User: The target is an XRE-family helix-turn-helix DNA-binding transcriptional regulator from Thermomonosporaceae.

Target sequence: MAGNDSRSRPPRDFVIDGAWPHATLTDHHGAHVAQRLARRLAQAMAEQGLSANRLAHDSGVNRQTIANVLAGAVWPDLLTIAKLERALACHLWPAHQHTR

Starting antibody Fv, numbered sequentially along each chain: VH: EVQLVESGAEVKKPGASVKVSCKASGYTFTSDDIHWVRQAPGQRLEWMGWIDPLIAVTKYSQKFQDRVTITRDTSASTAYMELSSLRSEDTAIYYCARETLLGYDSISETFKPGIDYWGQGTLVTVSS VL: QSALTQPASVSGSPGQSITISCTGTSSDVRDLKDLSWFQQHPGKAPKLMLYDVSKRPSGVSSRFSGSKSGNTASLTISGLQAEDEADYYCSSTAEGYIIVFGGGTKLTVL

The two are predicted to dock like this:
Amino acid sequence: MAGNDSRSRPPRDFVIDGAWPHATLTDHHGAHVAQRLARRLAQAMAEQGLSANRLAHDSGVNRQTIANVLAGAVWPDLLTIAKLERALACHLWPAHQHTR
Amino acid sequence: EVQLVESGAEVKKPGASVKVSCKASGYTFTSDDIHWVRQAPGQRLEWMGWIDPLIAVTKYSQKFQDRVTITRDTSASTAYMELSSLRSEDTAIYYCARETLLGYDSISETFKPGIDYWGQGTLVTVSS
Amino acid sequence: QSALTQPASVSGSPGQSITISCTGTSSDVRDLKDLSWFQQHPGKAPKLMLYDVSKRPSGVSSRFSGSKSGNTASLTISGLQAEDEADYYCSSTAEGYIIVFGGGTKLTVL
Repeated sequence: MAGNDSRSRPPRDFVIDGAWPHATLTDHHGAHVAQRLARRLAQAMAEQGLSANRLAHDSGVNRQTIANVLAGAVWPDLLTIAKLERALACHLWPAHQHTR
Repeated sequence: EVQLVESGAEVKKPGASVKVSCKASGYTFTSDDIHWVRQAPGQRLEWMGWIDPLIAVTKYSQKFQDRVTITRDTSASTAYMELSSLRSEDTAIYYCARETLLGYDSISETFKPGIDYWGQGTLVTVSS
Repeated sequence: QSALTQPASVSGSPGQSITISCTGTSSDVRDLKDLSWFQQHPGKAPKLMLYDVSKRPSGVSSRFSGSKSGNTASLTISGLQAEDEADYYCSSTAEGYIIVFGGGTKLTVL
């Protein structure tokens, strides 16, 4: 996979089988969190009948950032998650689980 | 050079269905919403619904929700509107239109949408 | 009846300024969220003239300006020209991301 020396690998680069956001990932906790967050985001948008443009309007998060989070193309930062959760009125960060 | 090109005019009988296509070019199809708006002869614009092609989420006008289905094919950069159980009062020009975020207001910290490009319109005539 | 009320017609002479109003009458459109204006010549698709009350997309003349006071938005066309003769529609986003169009205003240039 193409990368740079900064270790800026997006979450989807950790896929080993299947297709994002329902893929089998390497044993990388951050990538697992990102995939679950992407699924929850897509589900919340579908349940609320909310387009990416409307979510951008309501949250102040750029539409391209929303699309990139859904696609696993970026690591969402705390501010992005907070804005999206406020606009959706739901949690996107996966609940803490003992999954070892 | 954003373009939305719609399918050709249709003549239908009452009770039939019509499916109008809207092919987008000049931008990334999944980056913006597609609206469907109709206009009966001599009448005002009437909104029917929208689709987000990225995730296939739709919203429909209450008036049409029982008869309209909006879909897309991302590989063809094309949206579709299907209206069923046609009546004579469904005779109209059917437009597709793109809604994009045209600006950002730093004071309100919000993005500002606009329906900036429209298809040429598809005349659907319903006659017995 | 549209929840966005526009006058049925307005008229003006070349060179004058005219104003077209758009008033939100129901609770779900009174705030005029995402208020836009469209110009439609006969047989043509609508063209976006203003968005977010007063913002002009690229290529729209500065003769077109917009404002909002309370529940009423206004489109003002200065230096009226013959080609401005058209139908004008306002639109707003209602609750639930429903789009509402006004009834339209026919502008006649005398």

Reply: All the structures and binding changes here are computational predictions, not measurements.

User: Heavy-chain Leu54 and Ile55, in CDR-H2, rest against the target's helical Ala67 and Met45. What if Leu54 goes to Ile and Ile55 to Tyr, along with heavy-chain Glu109 to Lys, where the glutamate grazes target Gly60?

Reply: The calculation strongly disfavors this design, so the starting antibody remains the current lead. No reliable binding arrangement emerges. Tyrosine may be too bulky beside Met45, but the effects of the swaps can't be separated.

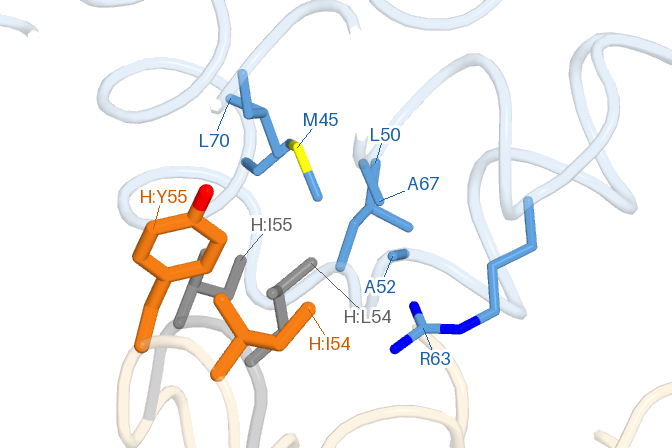
Heavy-chain Ile55 to Tyr and Leu54 to Ile near target Met45 and Ala67, with old side chains gray, new ones orange and target residues blue. Dashes in these pictures mark polar contacts in a single prediction; some don't hold up in repeat predictions, and the text doesn't count them.

User: How about light-chain Thr93 to Val, in CDR-L3? The threonine hydrogen-bonds to target Arg54.

Reply: This is favored by the calculation and becomes the current lead. Valine has a similar shape but no hydroxyl, and only brushes Arg54. That hydrogen bond seems dispensable, though the contacts don't explain the gain.

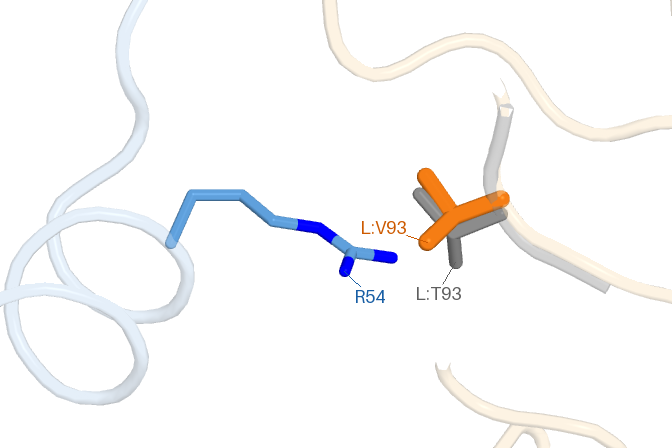
Light-chain Thr93 to Val beside target Arg54.

User: Heavy-chain Asp52 lies against target Ser51, hydrogen-bonds to the Ala52 backbone and forms a salt bridge with Arg63. Heavy-chain Leu54 touches target Ala67, and Val57 meets Ala46 and Gly49. What about Asp52 to Leu, Leu54 to Val and Val57 to Ile?

Reply: The combination is heavily disfavored, and the current lead stays. The model can't place the antibody with confidence. Leucine can supply neither the aspartate's charge nor its hydrogen bonding, a plausible cause, though the other swaps may contribute.

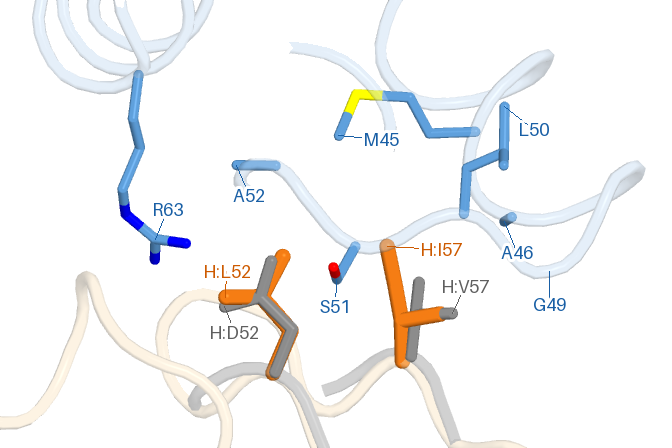
Heavy-chain Val57 to Ile and Asp52 to Leu, overlaid on the earlier design's pose near target Ala46, Ser51 and Arg63.

User: In the current lead, heavy-chain Asp33 of CDR-H1 hydrogen-bonds to target Ser51 and pairs with Arg63. How does Asp33 to Tyr fare?

Reply: It is disfavored by a wide margin and is dropped. The predicted complex is too uncertain to read contacts from. A large neutral ring probably suits this polar spot much less than a short acid.

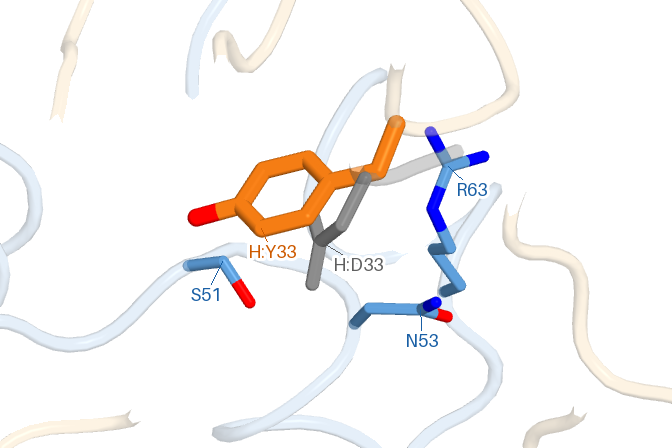
Heavy-chain Asp33 to Tyr near target Ser51, Asn53 and Arg63.

User: And heavy-chain Asp33 to Arg, at that same spot by target Ser51 and Arg63?

Reply: The calculation strongly disfavors that too, leaving the current lead in place. Again there is no dependable pose. Arginine would bring a long, positive side chain toward Arg63, likely turning attraction into repulsion.

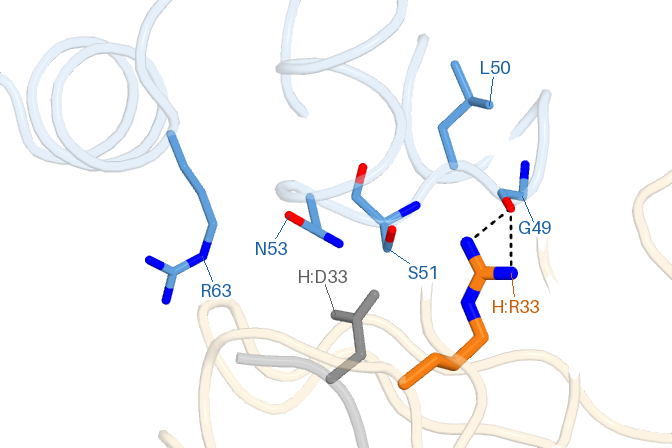
Heavy-chain Asp33 to Arg near target Ser51, Asn53 and Arg63.

User: What about heavy-chain Asp33 to Gly, with Thr100 to Asn and Leu101 to Thr in CDR-H3? Besides the aspartate's bonds, Thr100 skims target Asn53 and Leu101 leans on it.

Reply: This design is sharply disfavored and set aside, with no convincing complex predicted. Glycine adds no bulk, so losing the acid may be the thread linking all the Asp33 swaps. The CDR-H3 changes could also be responsible here.

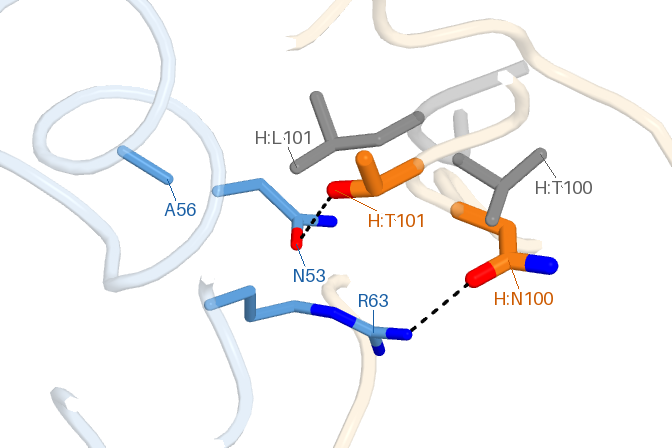
Heavy-chain Leu101 to Thr and Thr100 to Asn near target Asn53 and Ala56.

User: Light-chain Asp34, in CDR-L1, forms a salt bridge with target Arg54. What does Asp34 to Tyr do?

Reply: It is disfavored by the calculation, so the aspartate stays. Tyrosine lies against target Arg54 and His57 and hydrogen-bonds to the histidine. Those contacts apparently don't make up for putting a bulky ring in place of a small charge partner.

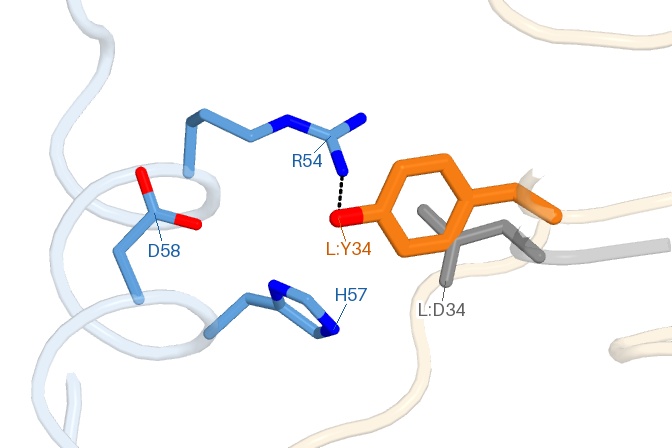
Light-chain Asp34 to Tyr beside target Arg54, His57 and Asp58.

User: Heavy-chain Phe111, in CDR-H3, covers target Ala56 and the loop residues Gly60, Val61 and Asn62. What about Phe111 to Leu?

Reply: The calculation disfavors it, and the current lead holds. Leucine leaves that patch and only grazes target His57, while heavy-chain Val57 loses touch with target Gly49. A broad, flat ring probably covers this surface better than a smaller branched chain.

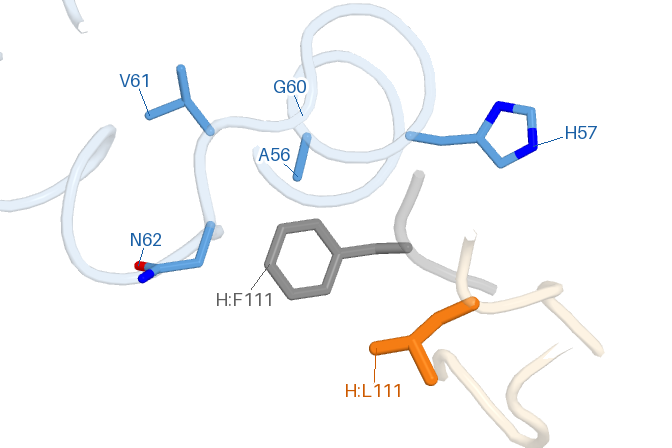
Heavy-chain Phe111 to Leu near target Ala56, His57, Gly60, Val61 and Asn62.

User: What happens with heavy-chain Asp52 to Ser alone? The aspartate engages target Ser51, the Ala52 backbone and Arg63.

Reply: That swap is disfavored and isn't kept. Serine preserves the Ser51 contact and the bond to Ala52, but not the salt bridge. Heavy-chain Asp32 picks up a pairing with target Arg63, while heavy-chain Thr30 loses its backbone bond to it. The charge at position 52 seems to matter, and a nearby acid doesn't fully replace it.

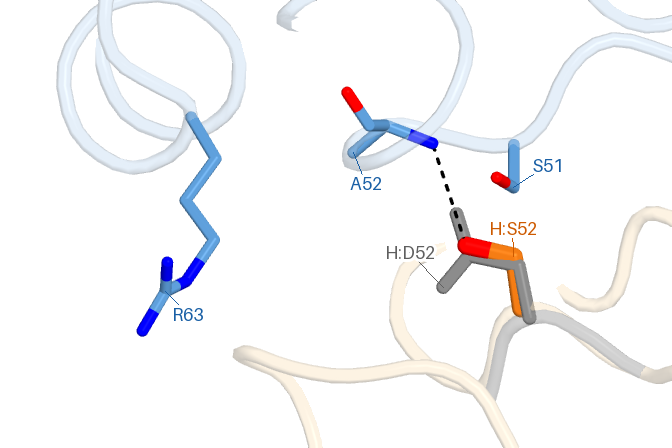
Heavy-chain Asp52 to Ser beside target Ser51, Ala52 and Arg63.

User: Heavy-chain Thr110, in CDR-H3, makes only faint contact with target His57. How does Thr110 to Ser do?

Reply: Favored by the calculation, it joins light-chain Val93 in the current lead. Serine hydrogen-bonds to both the backbone and the side chain of His57. Shedding the methyl group may let the hydroxyl approach at a better angle.

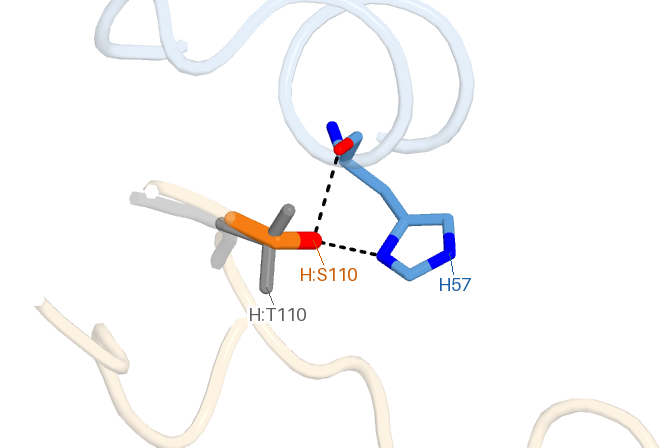
Heavy-chain Thr110 to Ser beside target His57.

User: Light-chain Asp34 now pairs with target Arg54 and hydrogen-bonds to His57. What about Asp34 to Lys?

Reply: The calculation disfavors this strongly, and the current lead is unchanged. Lysine rests against His57 but sets a positive charge close to Arg54, which probably repels it. Heavy-chain Ser110 also loses its bond to the target His57 backbone, and heavy-chain Asp32 its bond to target Asn53.

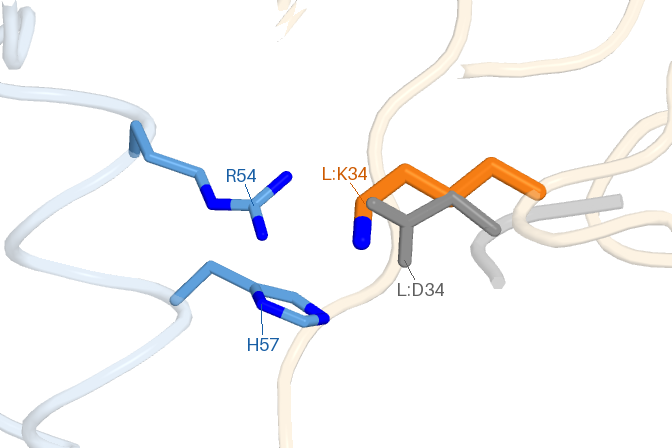
Light-chain Asp34 to Lys beside target Arg54 and His57.

User: Suppose heavy-chain Ser110 goes to Thr, light-chain Val93 to Thr and light-chain Glu95 to Asp. The serine bonds to target His57, the valine brushes Arg54, and the glutamate has no lasting target contact.

Reply: Together they are heavily disfavored, so none is kept. Thr110 loses the His57 hydrogen bonds, Thr93 regains its bond to Arg54, and Asp95 makes no stable contact. Undoing both earlier gains likely explains much of the drop, though Asp95 isn't tested alone.

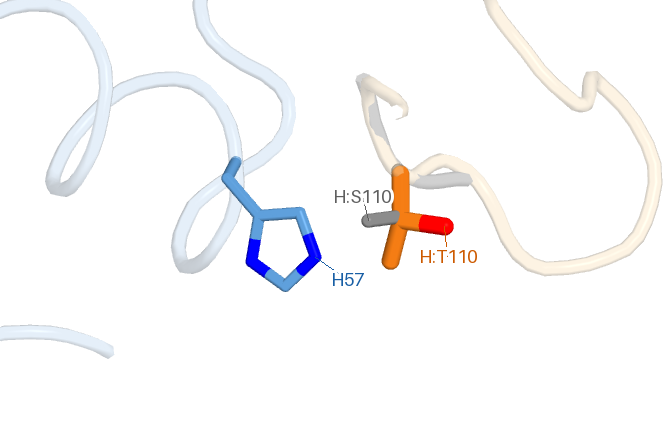
Heavy-chain Ser110 to Thr beside target His57.

User: What about heavy-chain Val57 to Ile by itself? The valine sits against target Ala46 and Gly49.

Reply: The calculation is essentially indifferent, and the current lead keeps valine. Isoleucine touches target Met45 and Ala46, apparently trading one nonpolar contact for another. This suggests it wasn't the main problem when combined with the heavy-chain Asp52 and Leu54 swaps.

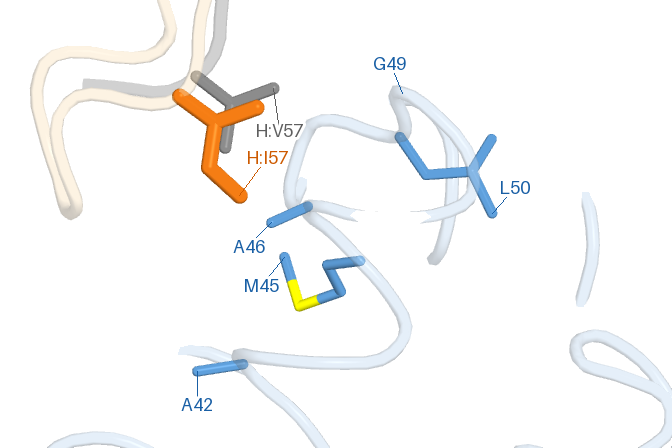
Heavy-chain Val57 to Ile near target Met45, Ala46 and Gly49.

User: How about heavy-chain Ser31 to Gly, heavy-chain Phe111 to Trp and light-chain Asp34 to Pro? Ser31 bonds to target Arg63 through its backbone, Phe111 covers Ala56 and Gly60 through Asn62, and Asp34 engages Arg54 and His57.

Reply: This design is favored by the calculation, and all three swaps enter the current lead. Gly31 keeps the backbone bond, which needs no side chain. Trp111 covers target Ala56, Gly60 and Asn62 and adds a hydrogen bond to the Gly60 backbone. Pro34 gives up the aspartate's bonds and just grazes Arg54, while heavy-chain Asp33 gains contact with target Asn53 and a salt bridge to Arg63.

Tryptophan's larger ring and its NH group may help, but no swap can be credited alone. The acid at light-chain 34 evidently isn't essential in this setting.

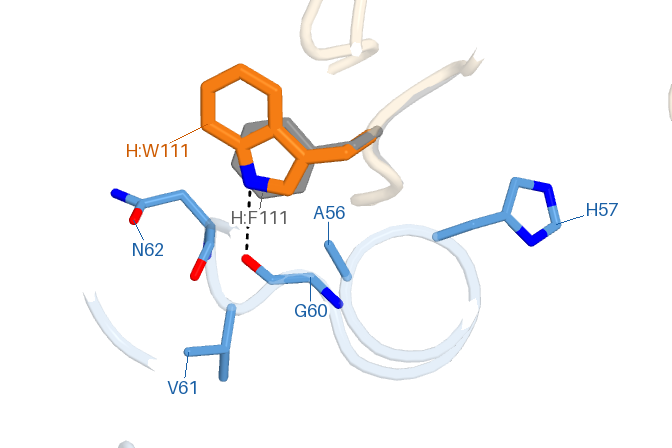
Heavy-chain Phe111 to Trp near target Ala56, Gly60, Val61 and Asn62.

User: And heavy-chain Val57 to Thr, where the valine meets target Ala46 and Gly49?

Reply: The calculation disfavors it, so valine stays. Threonine makes only slight contact with target Leu50. Heavy-chain Trp50 also loses its contact with Leu50, and heavy-chain Ile55 its contact with target Met45. Since isoleucine is tolerated and threonine matches valine's shape, polarity is the likely problem.

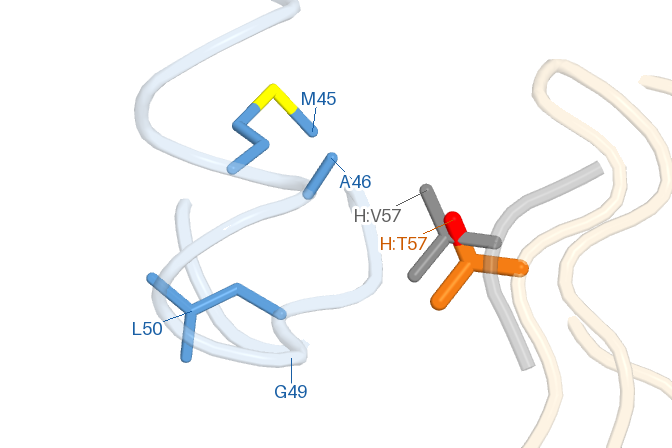
Heavy-chain Val57 to Thr near target Met45, Ala46, Gly49 and Leu50.

User: Which design comes out best overall?

Reply: It is the one carrying heavy-chain Ser31 to Gly, Thr110 to Ser and Phe111 to Trp, with light-chain Asp34 to Pro and Thr93 to Val. The calculation strongly favors it over the start, and its interface is predicted with confidence.

Final sequence: VH: EVQLVESGAEVKKPGASVKVSCKASGYTFTGDDIHWVRQAPGQRLEWMGWIDPLIAVTKYSQKFQDRVTITRDTSASTAYMELSSLRSEDTAIYYCARETLLGYDSISESWKPGIDYWGQGTLVTVSS VL: QSALTQPASVSGSPGQSITISCTGTSSDVRDLKPLSWFQQHPGKAPKLMLYDVSKRPSGVSSRFSGSKSGNTASLTISGLQAEDEADYYCSSVAEGYIIVFGGGTKLTVL

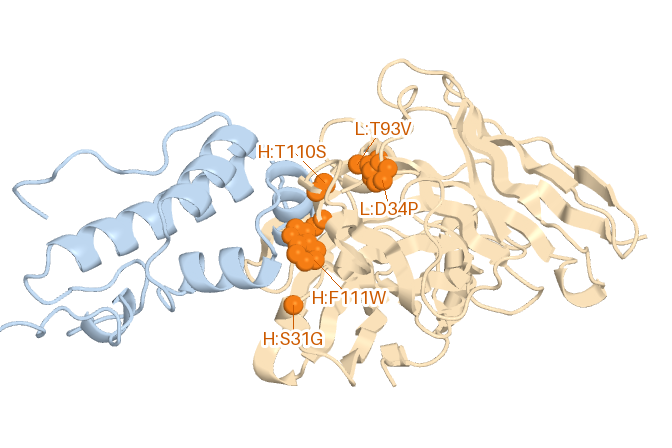
The whole final complex, with the target pale blue, the antibody pale orange and side chains that differ from the start as orange spheres.

User: What does this target want from a binder?

Reply: The predictions favor short acids at heavy-chain 33 and 52, facing target Ser51 and Arg63, with the backbone of heavy-chain 30 and 31 also bonding to that arginine. Alongside, heavy-chain Trp50, Leu54, Ile55 and Val57 cover the target's Met45 to Ser51 stretch and Ala67. Position 57 prefers a nonpolar side chain, either valine or isoleucine.

In CDR-H3, they favor serine at 110 for hydrogen bonding to target His57, and a large aromatic at 111 over Ala56 and the Gly60 loop. Near target Arg54, they favor valine at light-chain 93 and accept aspartate at light-chain 34, or proline in the combination tried.

They argue against positive charges facing target Arg54 or Arg63, removing either heavy-chain acid, a bulky ring at light-chain 34, a smaller side chain at heavy-chain 111, and a polar one at heavy-chain 57.